Designing a minibinder against ATP synthase assembly factor 1

The target is ATP synthase mitochondrial F1 complex assembly factor 1 from Pentapetalae, a group of flowering plants, and the sequence may represent just one domain of it.

Target sequence: MKAKLYHLLEHRASECRYFVIPLWRGSGYTTMFIQGLEDYKARGTQAAPYFTVSFYTEFAESKDLVLIRGDVVFTSKLTDSEAKWLLEAAQSFYLNDARYKLVERFNRQTHDFEFKDVLQVLDMPIL

The site spans two target strands, around T31 to Q35 and Y50 to F55, and nearby helices and loops. The 63-residue binder lays its first strand between those strands and rests its second helix near target Y18, F106 and F115.

Starting binder: MKKWNIYPLNDGLPYLYYSKSGKKGRLEAANKVAEAFRRFFEGEISYEEYEELAAKIVEEALQ

This is the structural model for those sequences.
């Protein structure tokens, strides 16, 4: 990804550390929790992530590039296709201005947050 | 190097994330499960306490 986009992503993820994204599973969805851009520490041994995304900034100044690596921790629980979709969805919520308003509401005005709005922007069934 | 970690919230949450008014018990249930998991990350509750809270919230939302 371009370095400017990464810097926006990093800034927004530091301001709004958490979000929730529904993953569609055919007959319904499972809610996925995103823990923001920080060093993986402390609580990881008690709760195992399904998917970890690492951002490499070594080429940001020289090449205007940030490299992204996704690691699926439990391949029996999450497919590569689902992981790719989650990464793209997470990026869109933090980088798209209209979608980022939902992220802000979740983090700053939680009792005003409505999951139906997330489902609607993702064109998912509202059951 | 920075990382995003992506976790499942309790898969036993059978979802209608809507209400006919769009605002009541579904919103509160969804917020409560996410809030409980956030509290676990902040060290306020244990993972076991989170699982108990999430299960209770799911059970109430199914009624």
């Amino acid at each position: 990804m371009k370095a400017k986009l990464y810097h926006l992503l990093e800034h927004r993820a530091s301001e709004c550390r958490y979000f929730v994204i529904p993953l569609w599973r055919g007959s319904g969805y499972t809610t996925m929790f995103i823990q923001g851009l920080e060093d993986y520490k402390a609580r990881g041994t008690q709760a195992a992530p399904y998917f970890t995304v690492s951002f490499y900034t070594e080429f940001a100044e020289s090449k205007d590039l940030v490299l992204i690596r996704g690691d699926v921790v439990f391949t029996s629980k999450l497919t590569d296709s689902e992981a790719k979709w989650l990464l793209e969805a997470a990026q869109s919520f933090y980088l798209n201005d209209a979608r980022y308003k939902l992220v802000e509401r979740f983090n700053r005005q939680t009792h005003d947050f409505e999951f139906k709005d997330v489902l609607q922007v993702l064109d998912m069934p509202i059951l | 190097m920075k990382k995003w970690n992506i976790y499942p919230l309790n898969d036993g949450l059978p979802y209608l994330y809507y209400s006919k008014s769009g605002k009541k018990g579904r919103l509160e249930a969804a917020n409560k499960v996410a809030e409980a998991f956030r509290r676990f990350f902040e060290g306020e509750i244990s993972y076991e306490e989170y699982e108990e809270l999430a299960a209770k919230i799911v059970e109430e939302a199914l009624q």

All structures and binding effects here are model predictions, and experiments might show something different. Mutations always refer to the binder, and each is made on the best design so far, called the working design.

What happens with R38K, which replaces a second-helix arginine lying against target Y18 and F33? It is predicted to improve binding and gives the new working design. The lysine keeps both neighbors and adds target F106 and N107, although binder E42 loses its salt bridge to target R17. The slimmer side chain may fit this aromatic patch more easily.

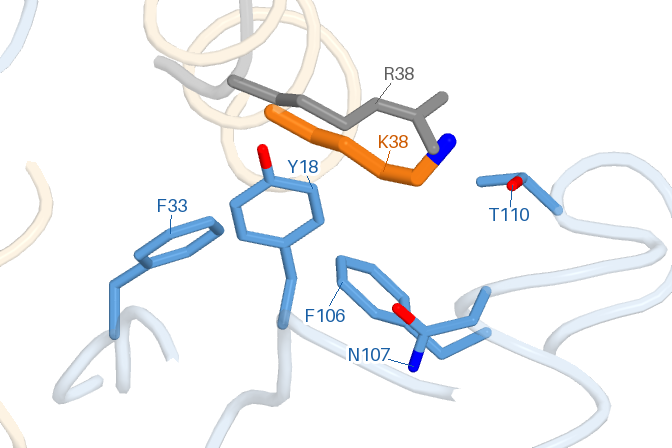
R38K with target Y18, F33, F106, N107 and T110; in the close-ups, old side chains are gray, new ones orange and target residues blue. The close-ups each come from a single predicted structure, whose polar contacts are dashed; only those that persist from model to model count as bonds in the text.

And if K38E reverses the charge against those same four target residues? Predicted binding is greatly reduced, with no reliable bound arrangement, so lysine stays. Glutamate offers less hydrocarbon to the rings, and its negative charge probably suits their faces poorly.

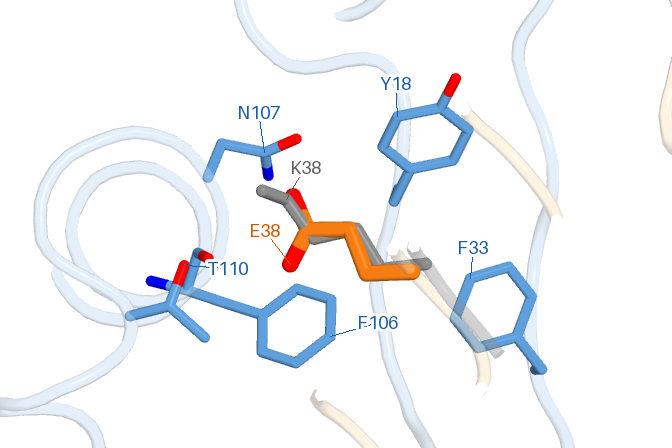
K38E laid onto the earlier pose, with target Y18, F33, F106, N107 and T110.

How does K3A+L27F fare, given that K3 touches target S54 and the backbone of L37, while helical L27 meets target I126? The pair is predicted to impair binding and is dropped. Binder F27 contacts target F115 and L119 instead, A3 loses target S54, and binder N31 loses its hydrogen bond to the target F115 backbone. The larger ring may unsettle the helix, but either mutation could be responsible.

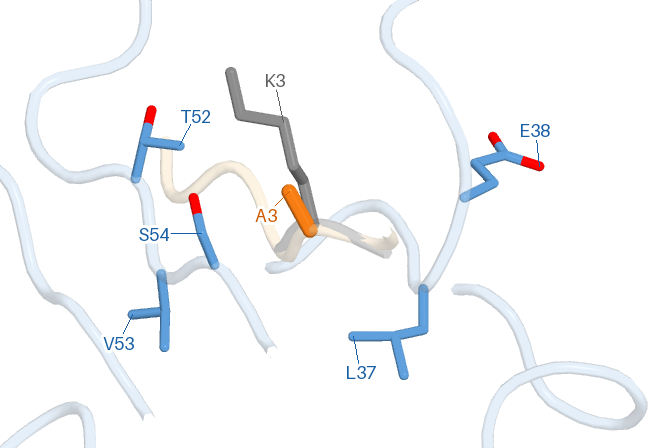
K3A with target L37, E38, T52, V53 and S54.

What about P14I+F41N, where P14 has no lasting target contact and F41 lies against target Y18, F33, Q35 and G44? The calculation strongly disfavors this design and cannot place it with confidence. Trading a well-packed ring for a small amide is the likelier cause, though P14I may contribute.

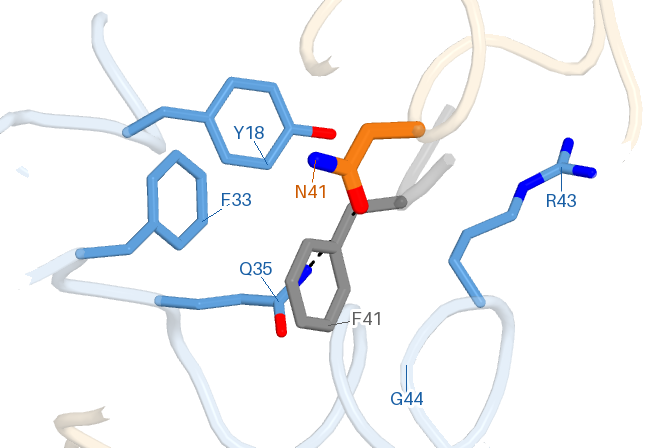
F41N with target Y18, F33, Q35, R43 and G44.

What does I6K+F37L do to the strand residue touching target M32 and F51 and the helix residue touching target F33 and A47? It is predicted to destabilize the complex severely, leaving no dependable pose. Lysine brings charge into a nonpolar spot and leucine covers less than phenylalanine, so both could hurt.

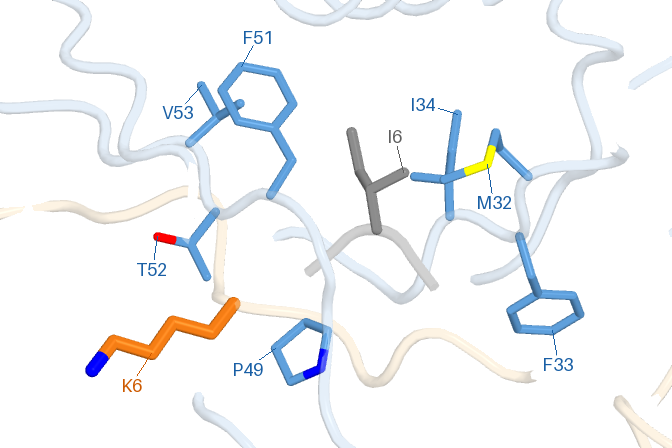
I6K laid onto the earlier pose, with target M32, F33, I34 and P49 to V53.

Binder Y7 pairs with the backbone of target F33 and rests on Q35 and A47 to P49, while binder P8 meets target Y50. How does Y7L+P8Y turn out? Predicted binding falls sharply, and the binder's position becomes uncertain. Removing both a broad ring and a rigid proline may spoil the strand's fit.

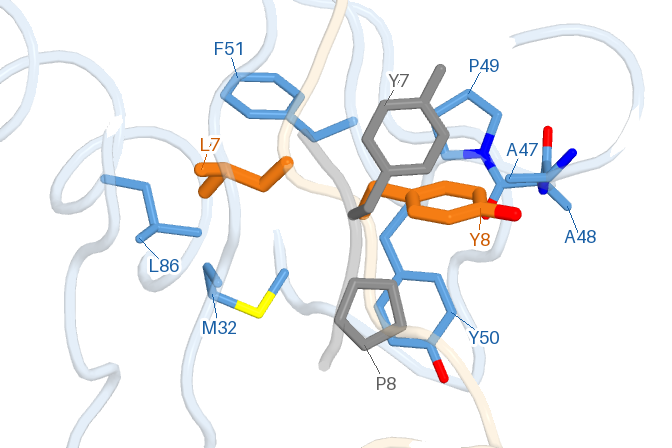
Y7L+P8Y laid onto the earlier pose, with target M32, A47 to F51 and L86.

What follows from K2T+N5D+P14T, when K2 contacts target L37 and F55, N5 hydrogen-bonds to target Q35, and P14 has no regular partner? Predicted binding is essentially unchanged, and the working design stays. Binder T2, D5 and T14 form hydrogen bonds to target Y6, T52 and T30, respectively, while several others disappear. Backbone pairing at positions 2 and 5 survives, which may explain the tolerance.

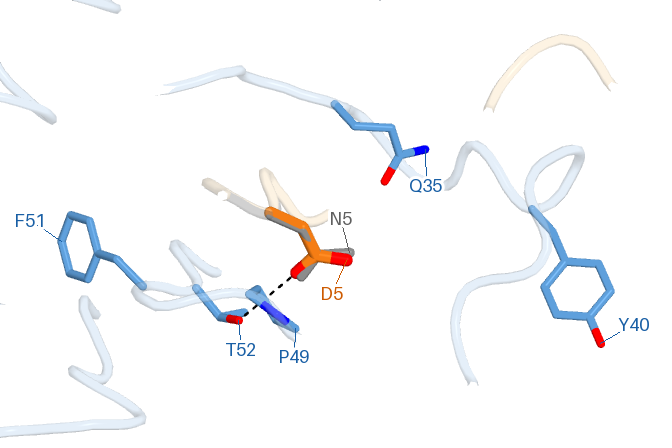
N5D with target Q35, Y40, P49, F51 and T52.

Just past the strand, binder L9 touches target T31 and F33 and bonds to the T31 backbone. What is the effect of L9K? This mutation alone is predicted to impair binding drastically, and no convincing complex emerges. The spot probably needs a well-fitting nonpolar group and cannot comfortably bury a charge.

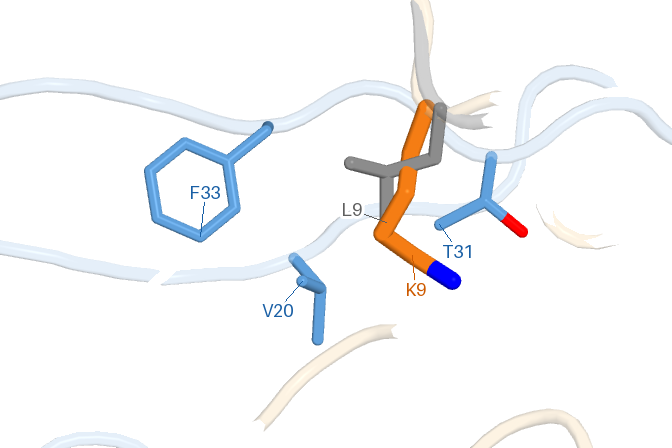
L9K with target V20, T31 and F33.

How about P14V+E42F, which changes that same proline and a glutamate lying on target Y18? It is strongly disfavored by the calculation, again without a trustworthy pose. With two mutations and no clear structure, the contacts do not explain why.

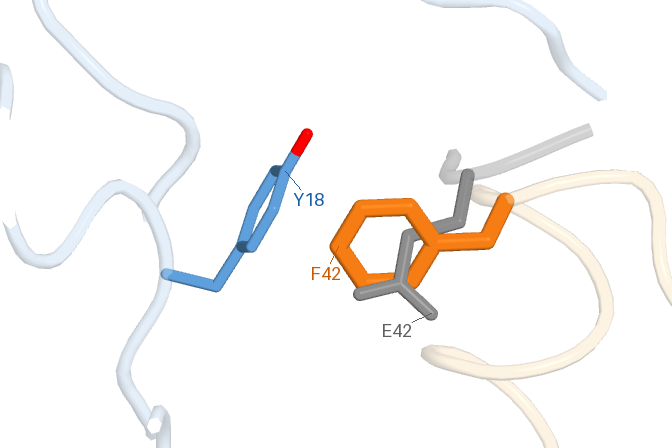
E42F with target Y18.

What comes of P14E+E35Q, which pairs another replacement of the proline with a change to the glutamate touching target T110? Predicted binding is improved, and both mutations join the working design. Binder Q35 adds a hydrogen bond to the target T110 backbone, while E14 only grazes target Y29 and T30. An amide can donate a bond that a charged glutamate cannot, but its share of the gain is unknown.

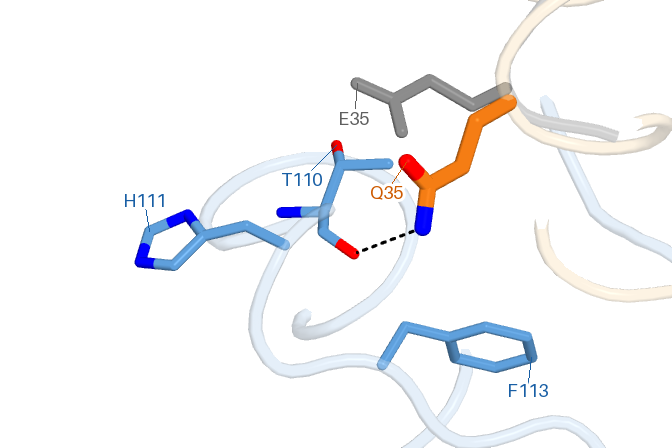
E35Q with target T110, H111 and F113.

Along the second helix, L27 now touches target K116 and I126, A30 touches F115, and F41 covers Y18, F33 and Q35. What does L27E+A30M+F41K bring? It is predicted to destabilize the complex greatly. Binder M30 adds target T31, but E27 loses I126, and K41 exchanges the ring's packing for one hydrogen bond to target Q35. The lost nonpolar contact probably outweighs the additions.

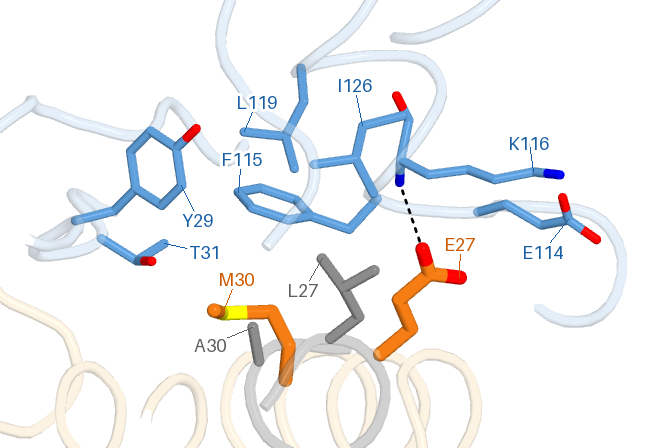
L27E+A30M with target Y29, T31, E114, F115, K116, L119 and I126.

What if I6E+K38R changes the isoleucine on target M32 and F51, along with the lysine that now also hydrogen-bonds to target T110? Predicted binding is much reduced, and no firm placement is found. The starting design already had R38, so suspicion falls mainly on the charge at position 6.

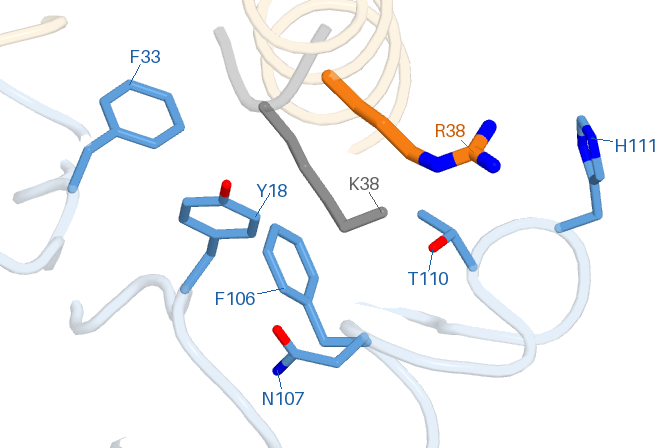
K38R with target Y18, F33, F106, N107, T110 and H111.

In the first helix, D11 only brushes target Y50. What does one extra carbon, in D11E, do? Predicted binding stays about the same, so the mutation is not kept. The glutamate hydrogen-bonds to target Y50 and forms a salt bridge with K77, but such pairs may gain little if they compete with water.

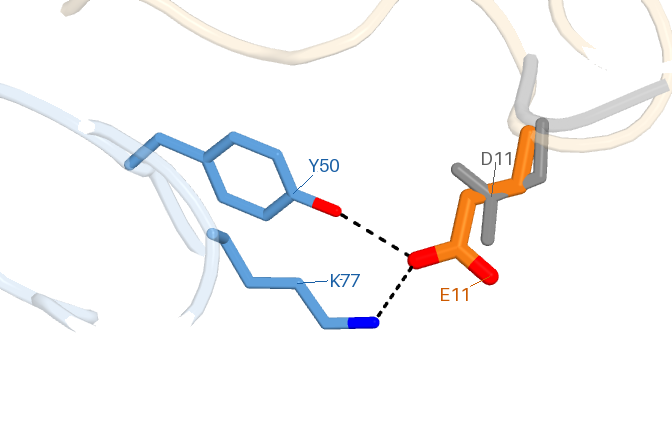
D11E with target Y50 and K77.

How does L9F+A34L fare, enlarging the leucine on target T31 and F33 and the alanine facing target F106? The calculation disfavors it by a wide margin. Binder F9 loses target F33, and L34 meets V20 and F115 instead of F106. Binder A30 and K38 also lose contacts, suggesting that the added bulk displaces the helix.

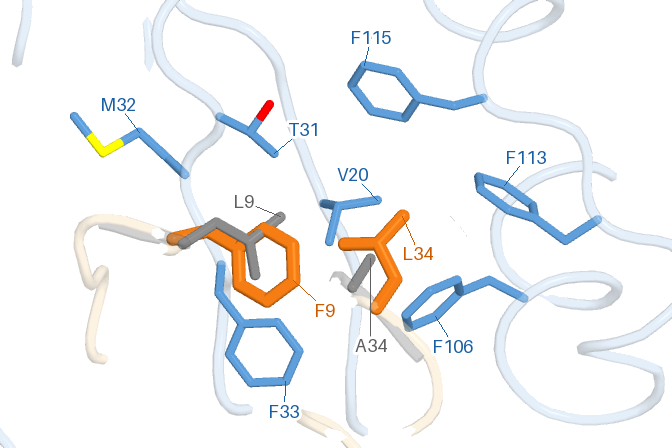
L9F+A34L with target V20, T31, M32, F33, F106, F113 and F115.

What about N31K, at an asparagine that hydrogen-bonds to the backbone of target F113 and F115? Predicted binding is little changed, and asparagine remains. The lysine bonds to the backbone of target T110, H111 and F113, but binder Q35 loses its own bond to T110 and binder K38 loses two aromatic contacts. Gains and losses seem to cancel.

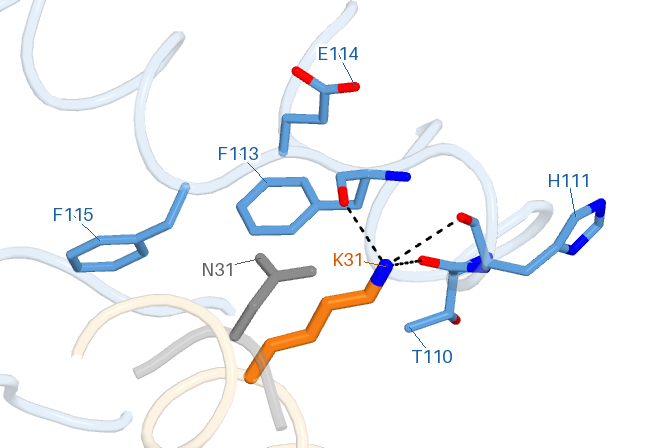
N31K with target T110, H111, F113, E114 and F115.

Binder K2 now meets only the backbone of target F55, and binder A30 touches target F115. What does K2L+A30Y do? It is predicted to stabilize the complex, and both mutations are carried forward. The leucine nestles against target Y6, L9, A13 and F55, while the tyrosine spans target Y29, T31 and F115. Each plausibly covers unused nonpolar surface, though neither is tested alone.

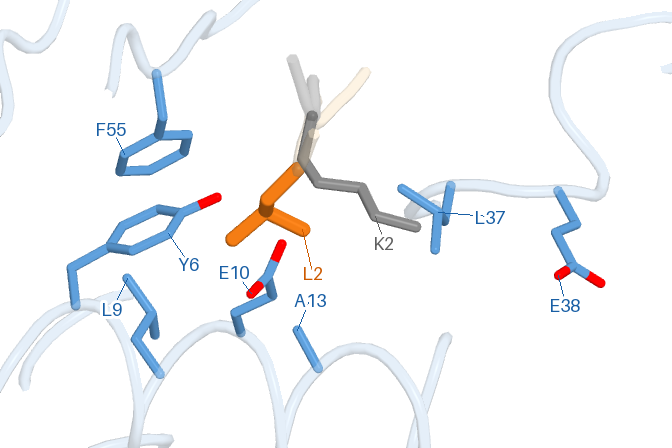
K2L with target Y6, L9, E10, A13, L37, E38 and F55.

What is the outcome of N5T+E14W+K38L, where N5 bonds to target Q35, E14 now bonds to T30, and K38 lies among Y18, F33, F106, N107 and T110? This design is predicted to impair binding heavily. Binder T5 gains target Y40 and P49, and W14 gains R25 and Y29, but L38 loses F33, N107 and the hydrogen bond to T110. Losing lysine's reach and amino group is a plausible, unproven cause.

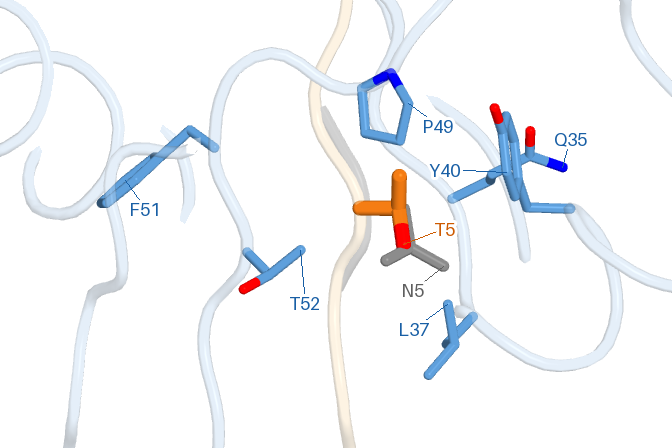
N5T with target Q35, L37, Y40, P49, F51 and T52.

How does N10H+Y17F+Q35K turn out, with N10 lacking a steady partner, Y17 on target L127, and binder Q35 bonded to the target T110 backbone? The calculation favors it, and it becomes the working design. Binder F17 adds target G28 and Y29, K35 bonds to the backbone of both T110 and F113, and H10 still has no lasting contact. Broader ring packing and lysine's approach to backbone carbonyls may both help.

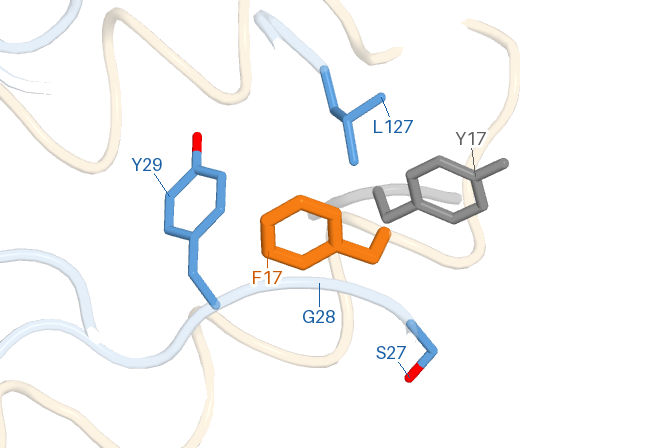
Y17F with target S27, G28, Y29 and L127.

And what of N5Q, which lengthens a strand residue paired with the backbone of target Q35? Predicted binding is effectively unchanged, so N5 stays. Glutamine keeps the pairing and adds target Y40 and T52, contacts that appear to count for little.

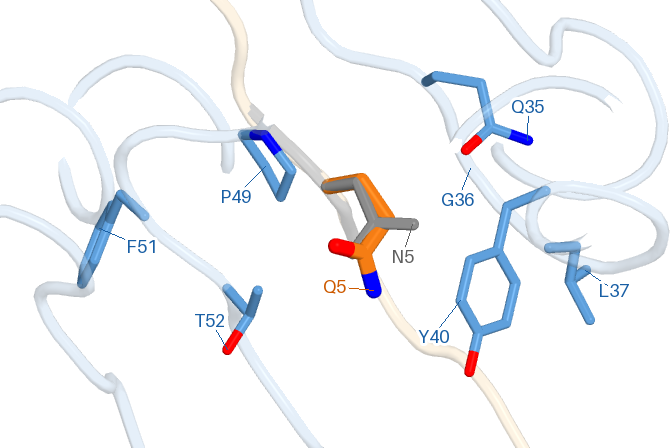
N5Q with target Q35, G36, L37, Y40, P49, F51 and T52.

The best design overall carries K2L+N10H+P14E+Y17F+A30Y+E35K+R38K relative to the start. Its predicted binding is far better, and its interface is modelled with confidence.

Final binder: MLKWNIYPLHDGLEYLFYSKSGKKGRLEAYNKVAKAFKRFFEGEISYEEYEELAAKIVEEALQ

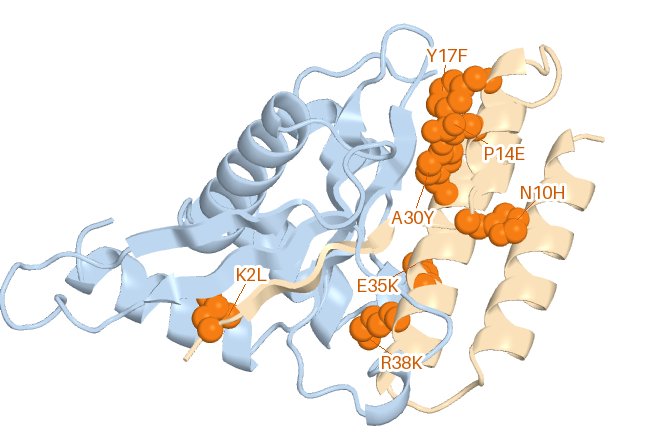
The final complex, with the target pale blue, the binder pale orange and side chains that differ from the start as orange spheres.

The predictions favor a binder strand that pairs with the target backbone and presents nonpolar side chains: leucines at 2 and 9, isoleucine at 6, and Y7 followed by P8. Binder W4, never varied, sits among target L9, I34, V53, F55, L87, A90 and Y94. On the helices, they favor rings at binder positions 17, 30, 37 and 41, leucine at 27 and a small alanine at 34. Lysine suits position 38, among target Y18, F33 and F106, and appears to suit 35, beside the backbone of target T110 and F113.

The calculations argue against lysine at 9 and glutamate at 38, each tested alone. Less directly, they discourage charge at 6, polar replacements for F41, and extra bulk at 9 and 34 together. Added polar contacts at positions 5, 11 and 31 bring no clear predicted gain.